Student: The target is the NADH:ubiquinone oxidoreductase intermediate-associated protein 30 domain-containing protein from Paraglaciecola.

Target sequence: MNLFKINENDSWQSVNDGVMGGVSKSQLSHVDKLAVFSGHVSLENNGGFASVNRRVFVSNVRDETQVSIRVMGDGKRYQFRLKAASEKGAPSYGVGFTTEANEWQTFHFKLSEFKATLRGKKVLDAPPLNWLEVKQLGFLISDRQEGDFCLLIDSITLDE

Starting minibinder: YPDDQETFADAIAAIQADPRSVDAVYDRWKRRYERRVAAGLTGPETKDIKTHVNTLGVIRRYIARRQQ

The predicted pose of the binder on its target:
Amino acid sequence: MNLFKINENDSWQSVNDGVMGGVSKSQLSHVDKLAVFSGHVSLENNGGFASVNRRVFVSNVRDETQVSIRVMGDGKRYQFRLKAASEKGAPSYGVGFTTEANEWQTFHFKLSEFKATLRGKKVLDAPPLNWLEVKQLGFLISDRQEGDFCLLIDSITLDE
Amino acid sequence: YPDDQETFADAIAAIQADPRSVDAVYDRWKRRYERRVAAGLTGPETKDIKTHVNTLGVIRRYIARRQQ
């Protein structure tokens, strides 16, 4: 199942550190079938993260199904993120991956590898994540990685 | 050099608006990198610019393949 279709009308939304007074910026732009997650991470005003997310609809998959992402990064570390509920106060789930600059890499993730956080803090006793409840996916850069960043995204696929 | 004020996000936005601009965008970023090397600037900023030049090269080849 391909979770990444460029012709969908749902727009990517940036969620950056501006709510904490930070000045980091990000966007996801499409160049034909290729998605480009890019921007600038600033550490000013206790900031230091940038992210993008969008809505998804997942059906007819088992929780043992892995997700695969095909990306080319800049040597920086990123997270792939999932959110099951859209309510305020619900945790978000993330898994980290490290890119080799200008190399195409495919990463495979089980649901068990995702770690729950809320507003950047670890959440103990978060409910187990399942695919049928996933409502959003996204990408995040943090870990005080100040500067310009770019992640090329070719595909996001549920391995059936 | 006025083009050196361009952010990488601005470069990507230009290509998204008009994919035919990719050669010009790639060339100005490549020249920016080359000028920094010629000036002996070898720090993290120059390394980041090189990474962006290589990324633009990938996007350029991707666009070229899609037009065939």

Every structure and outcome here is a computed prediction, with no measurement behind it.

The first candidate mutates the binder's third helix with Ile59Trp, where isoleucine rests against target Leu152. How does it fare?

Tutor: It comes out far behind in the prediction. No reliable bound arrangement emerges, so there are no new contacts to read. The indole is probably too bulky for this spot.

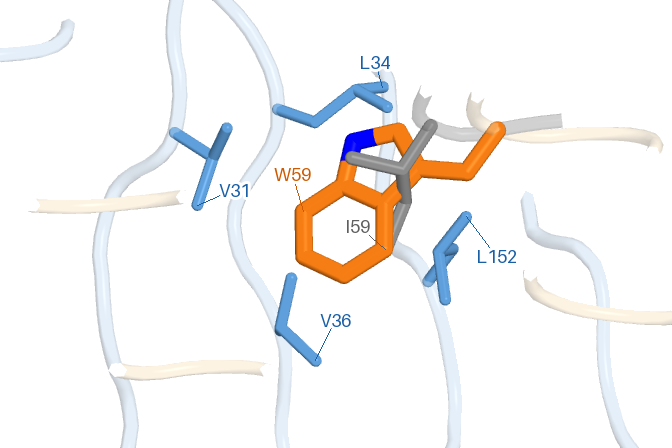
Ile59Trp near target Val31, Leu34, Val36 and Leu152, with the old side chain gray, the new one orange and target residues blue. In every panel, a dashed line is a polar contact in that particular model; some don't hold up in repeat predictions, and the text doesn't count them.

Student: On the same helix, Tyr62 lies against target Leu34. What about Tyr62Arg?

Tutor: The score is about level, so the starting design remains the current lead. Arginine keeps the Leu34 contact and forms a salt bridge with target Asp154. Its long stem and charged tip may together substitute for tyrosine.

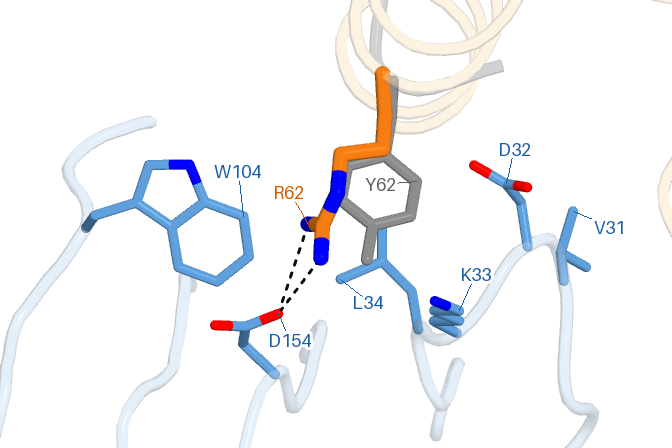
Tyr62Arg with target residues including Leu34 and Asp154.

Student: Phe8, in the first helix, contacts target Cys150. What does Phe8Asp do?

Tutor: It is predicted to diminish binding. Aspartate only grazes target Gln27, while binder Ile15 and Ile59 lose their hydrophobic contacts. A short, charged group is likely a poor replacement for a ring covering nonpolar surface.

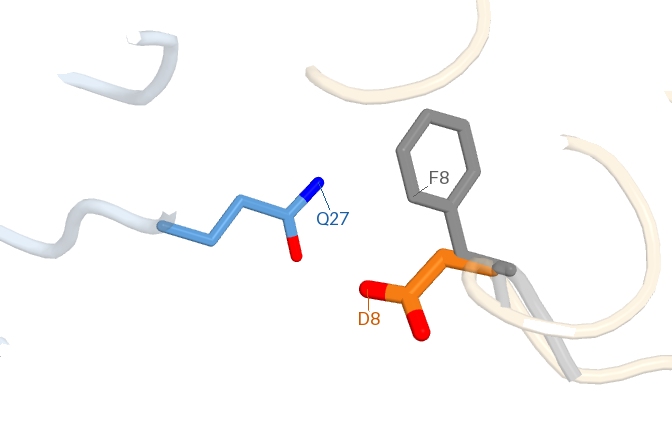
Phe8Asp near target Gln27, with the old binder laid onto the new pose.

Student: Arg61 in the third helix has no consistent target partner. And Arg61Glu?

Tutor: The prediction hardly moves. Glutamate finds no partner either, which probably explains why reversing the charge matters so little.

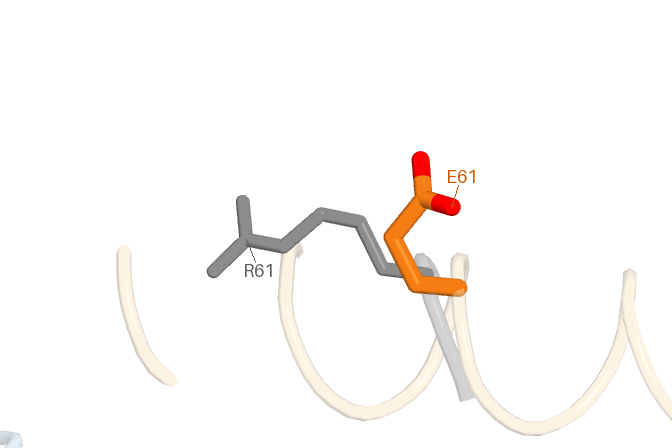
Arg61Glu, with no target residue close enough to draw.

Student: Arg66 forms a salt bridge with Asp32 in a target loop, close to the positive Lys33. How does Arg66Glu compare?

Tutor: It roughly ties with the current lead. Glutamate touches Asp32, now a like charge, and binder Tyr62 gains a hydrogen bond to target Asp154. With both charges on that loop, either residue may meet a mix of attraction and repulsion.

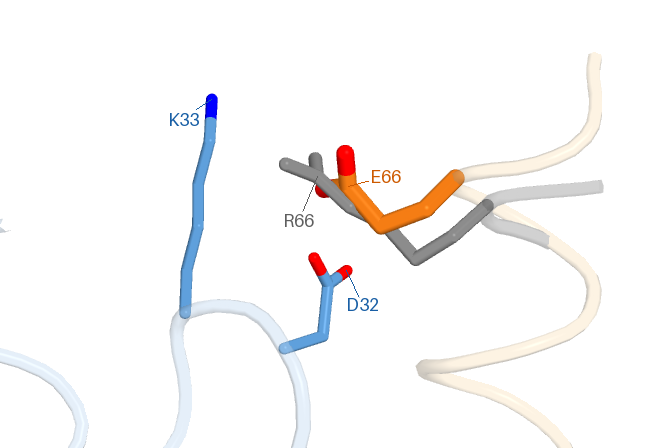
Arg66Glu beside target Asp32 and Lys33.

Student: Thr51, in the third helix, touches target Asp74 and has a backbone hydrogen bond with target Asn102. What happens with Thr51Ser?

Tutor: Predicted binding is essentially unchanged. Serine only brushes Asp74, and binder positions 51 and 54 lose their hydrogen bonds to Asn102. New ones elsewhere, including binder Asp48 to the backbone of target Asp148, may compensate.

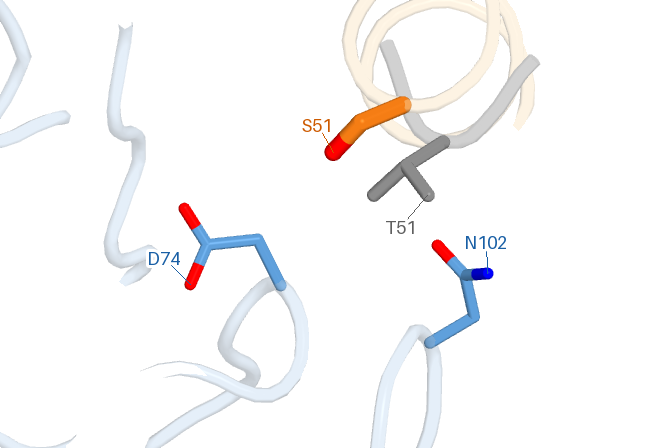
Thr51Ser with target Asp74 and Asn102.

Student: Next is Ile63Met, where the third helix meets target Val31.

Tutor: That candidate underperforms in silico. Methionine still reaches Val31, but binder Ile15 no longer does, and binder Gln16 shifts from target Ser29 to His30. Branched isoleucine may hold this patch together better than a flexible chain.

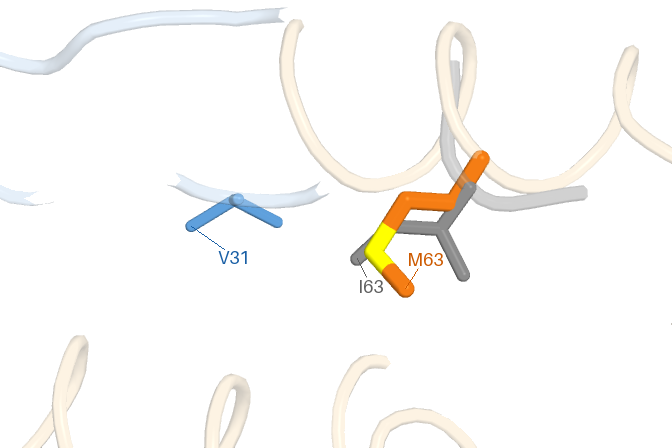
Ile63Met beside target Val31.

Student: Gln16 in the first helix touches and hydrogen-bonds to target Ser29. What follows from Gln16Ser?

Tutor: It is predicted to bind much more tightly and becomes the current lead. Serine hydrogen-bonds to the backbone of target His30, and binder Tyr62 gains bonds to the backbone of target Lys33 and Leu34. Gln16 reached His30 in some earlier candidates without such a gain, so the shorter side chain may be what counts, letting the helices settle closer.

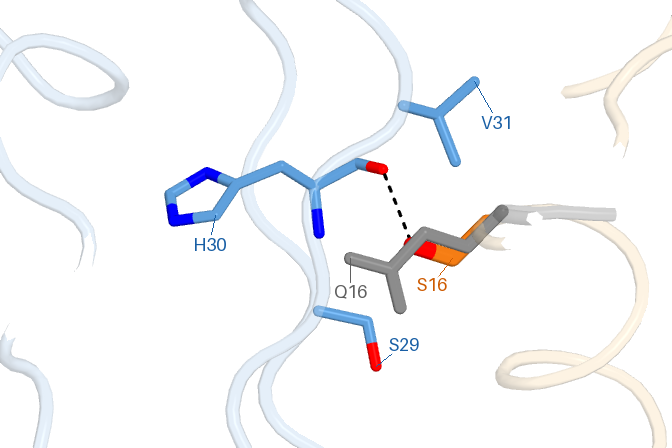
Gln16Ser with target Ser29, His30 and Val31.

Student: With Ser16 in place, Thr51 still meets target Asp74 and Asn102. How about Thr51His?

Tutor: It is inferior by the score. Histidine touches Asp74, but binder positions 51, 54 and 55 lose their hydrogen bonds to Asn102, and binder Asp48 approaches the like-charged target Asp148. The ring probably displaces this end of the helix.

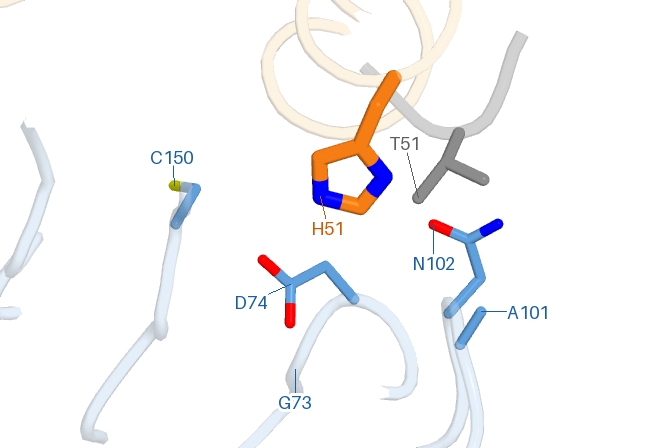
Thr51His with target residues including Asp74 and Asn102.

Student: Tyr62 now contacts target Val31 and Leu34 and bonds to the Lys33 and Leu34 backbone. What does Tyr62Phe give?

Tutor: Weaker predicted binding. Phenylalanine retains only the Leu34 contact, having no hydroxyl for those hydrogen bonds. Since arginine was tolerated earlier, a polar tip appears to matter here.

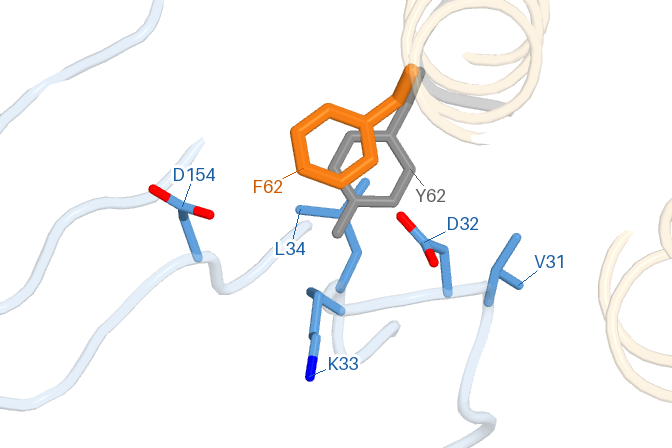
Tyr62Phe with target Val31, Asp32, Lys33, Leu34 and Asp154.

Student: Ala9 in the first helix has a backbone hydrogen bond with target Gln27. What about Ala9Met?

Tutor: It comes out ahead in the prediction and takes over as the current lead. The bond persists, and methionine lies across target Lys25, Ser26, Gln27 and Gly39. It likely covers strand surface that alanine cannot reach, helped by glycine's lack of a side chain.

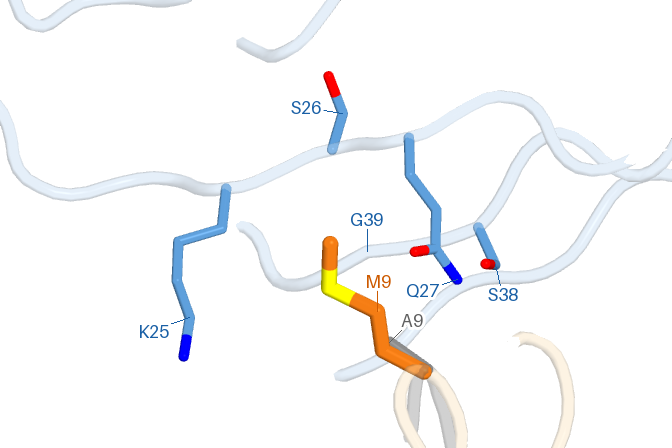
Ala9Met with target Lys25, Ser26, Gln27, Ser38 and Gly39.

Student: Back at Ile59, still against target Leu152, how does Ile59Leu do?

Tutor: About the same by the score, so isoleucine stays. Leucine keeps that contact, although binder Val58 loses touch with target Trp104 and Leu152. Given the tryptophan result, size seems more important here than branching.

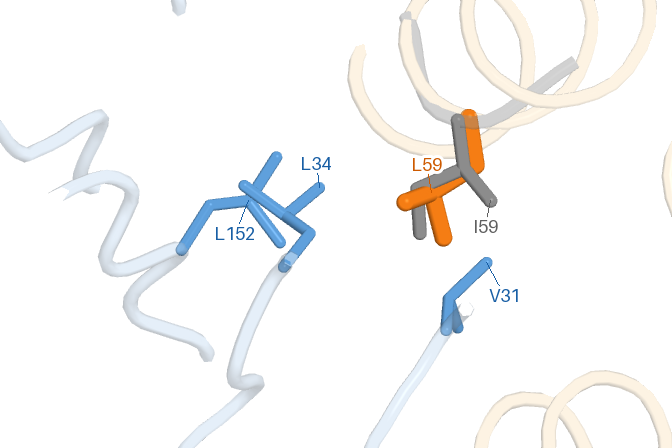
Ile59Leu near target Val31, Leu34 and Leu152.

Student: And Thr51Asn, replacing the threonine that meets target Asp74 and Asn102?

Tutor: It falls behind in the prediction. Asparagine scarcely reaches Asp74, and binder positions 51, 54 and 55 again lose their bonds to Asn102. Serine spared the Thr55 bond, so a small side chain may be needed to keep the helix seated by this loop.

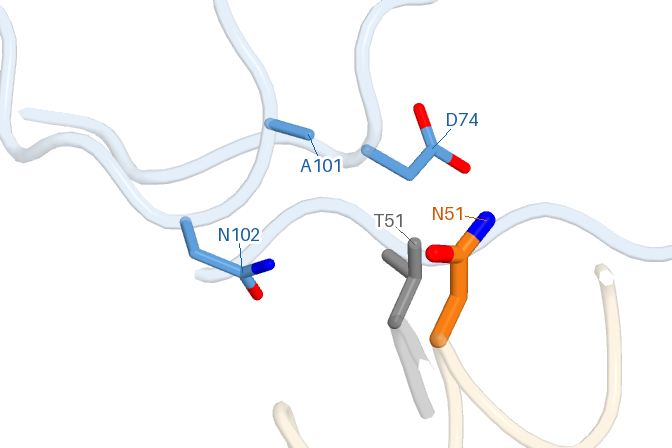
Thr51Asn with target Asp74, Ala101 and Asn102.

Student: Ala13 in the first helix lightly brushes target Gln27 and Ser29. What comes of Ala13Ser?

Tutor: There is no real change in silico, and alanine stays. Serine adds a hydrogen bond to Gln27, but perhaps that merely replaces bonds both groups would make with water.

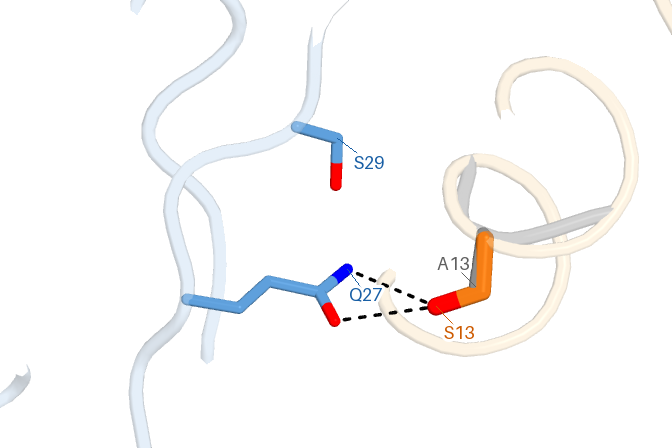
Ala13Ser beside target Gln27 and Ser29.

Student: Met9 spans target Lys25, Ser26, Gln27 and Gly39. How does Met9His compare?

Tutor: It is predicted to bind far more weakly. Histidine keeps Gln27 and Gly39 but loses the rest, along with the backbone hydrogen bond. Binder Tyr62 also gives up target Val31 and its backbone bonds, turning to Asp154. The stiff, polar ring may shift the whole binder.

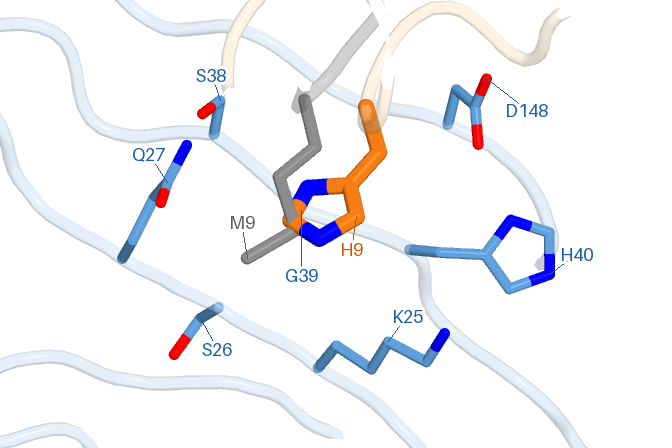
Met9His with target residues including Lys25, Ser26, Gln27 and Gly39.

Student: His52, in the third helix, only skims target Asp148. What does His52Phe do?

Tutor: It outperforms the current lead in silico and replaces it. Phenylalanine settles on target Cys150, while binder Phe8 moves from there to target Asp148 and Phe149, adding a backbone hydrogen bond with Asp148. Together the two rings probably cover this strand more fully.

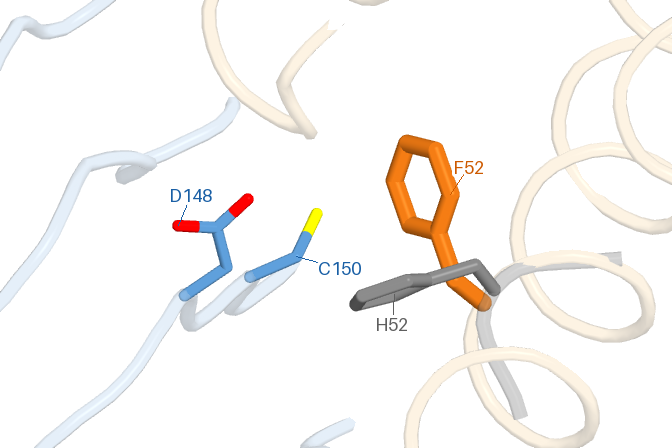
His52Phe with target Asp148 and Cys150.

Student: Ile15 in the first helix now makes only slight contact with target Val31. And Ile15Val?

Tutor: The two are about even by the score, so isoleucine remains. Valine is just as marginal, and binder Ile59 picks up a Val31 contact. Position 15 seems to contribute little directly.

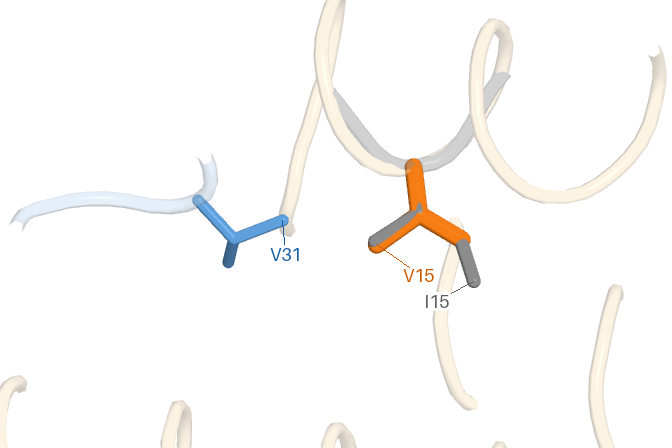
Ile15Val near target Val31.

Student: Asn54 in the third helix touches and hydrogen-bonds to target Asn102. What about Asn54Gln?

Tutor: Predicted binding holds steady, and the mutation is not kept. Glutamine touches Asn102 without the hydrogen bond, while binder Asp48 gains a salt bridge with target Lys76, possibly offsetting the loss.

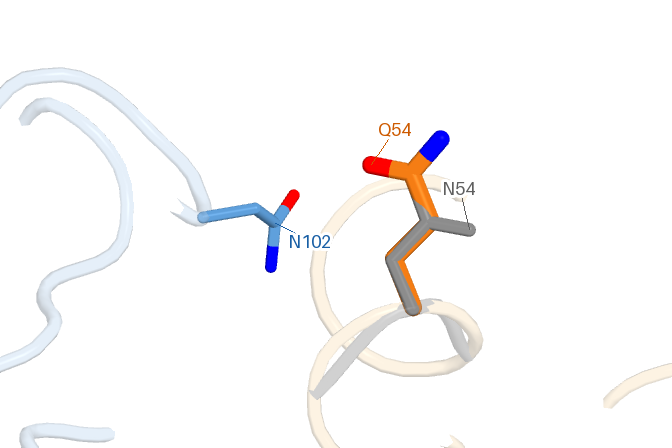
Asn54Gln beside target Asn102.

Student: Which design is best overall?

Tutor: The one carrying Ala9Met/Gln16Ser/His52Phe. It is far superior to the start by the score, and its interface is predicted with confidence.

Final sequence: YPDDQETFMDAIAAISADPRSVDAVYDRWKRRYERRVAAGLTGPETKDIKTFVNTLGVIRRYIARRQQ

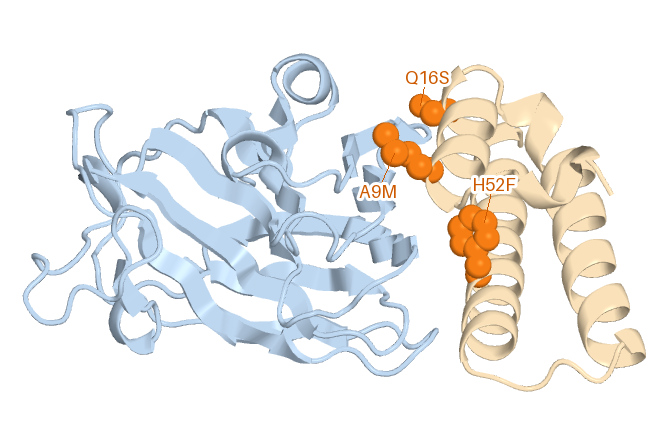
The final complex, with the target pale blue, the binder pale orange and the mutated side chains as orange spheres.

Student: So what does this target want from a binder?

Tutor: The predictions favor two helices laying nonpolar side chains across its strands, with hydrogen bonds around them. On the first helix, that means Phe8 by target Phe149, flexible Met9 over target Gln27 and Gly39, Ile12 on target Val36 and Cys150, and small Ser16 bonding to the target His30 backbone.

On the third helix, they favor Phe52 on target Cys150, isoleucine or leucine at 59 on target Leu152, and Ile63 on target Val31. Position 62 suits a polar tip, such as tyrosine's hydroxyl, and position 51 a small threonine or serine beside the target's Asn102 loop. Binder Thr55 bonds to that loop and Val58 contacts target Met72 and Leu152, though neither was varied.

They disfavor tryptophan at 59, histidine at 9, aspartate at 8, histidine or asparagine at 51, phenylalanine at 62 and methionine at 63. The mutations tried at binder positions 13, 15, 54, 61 and 66 make little predicted difference, so an added hydrogen bond or salt bridge appears less valuable than a close fit.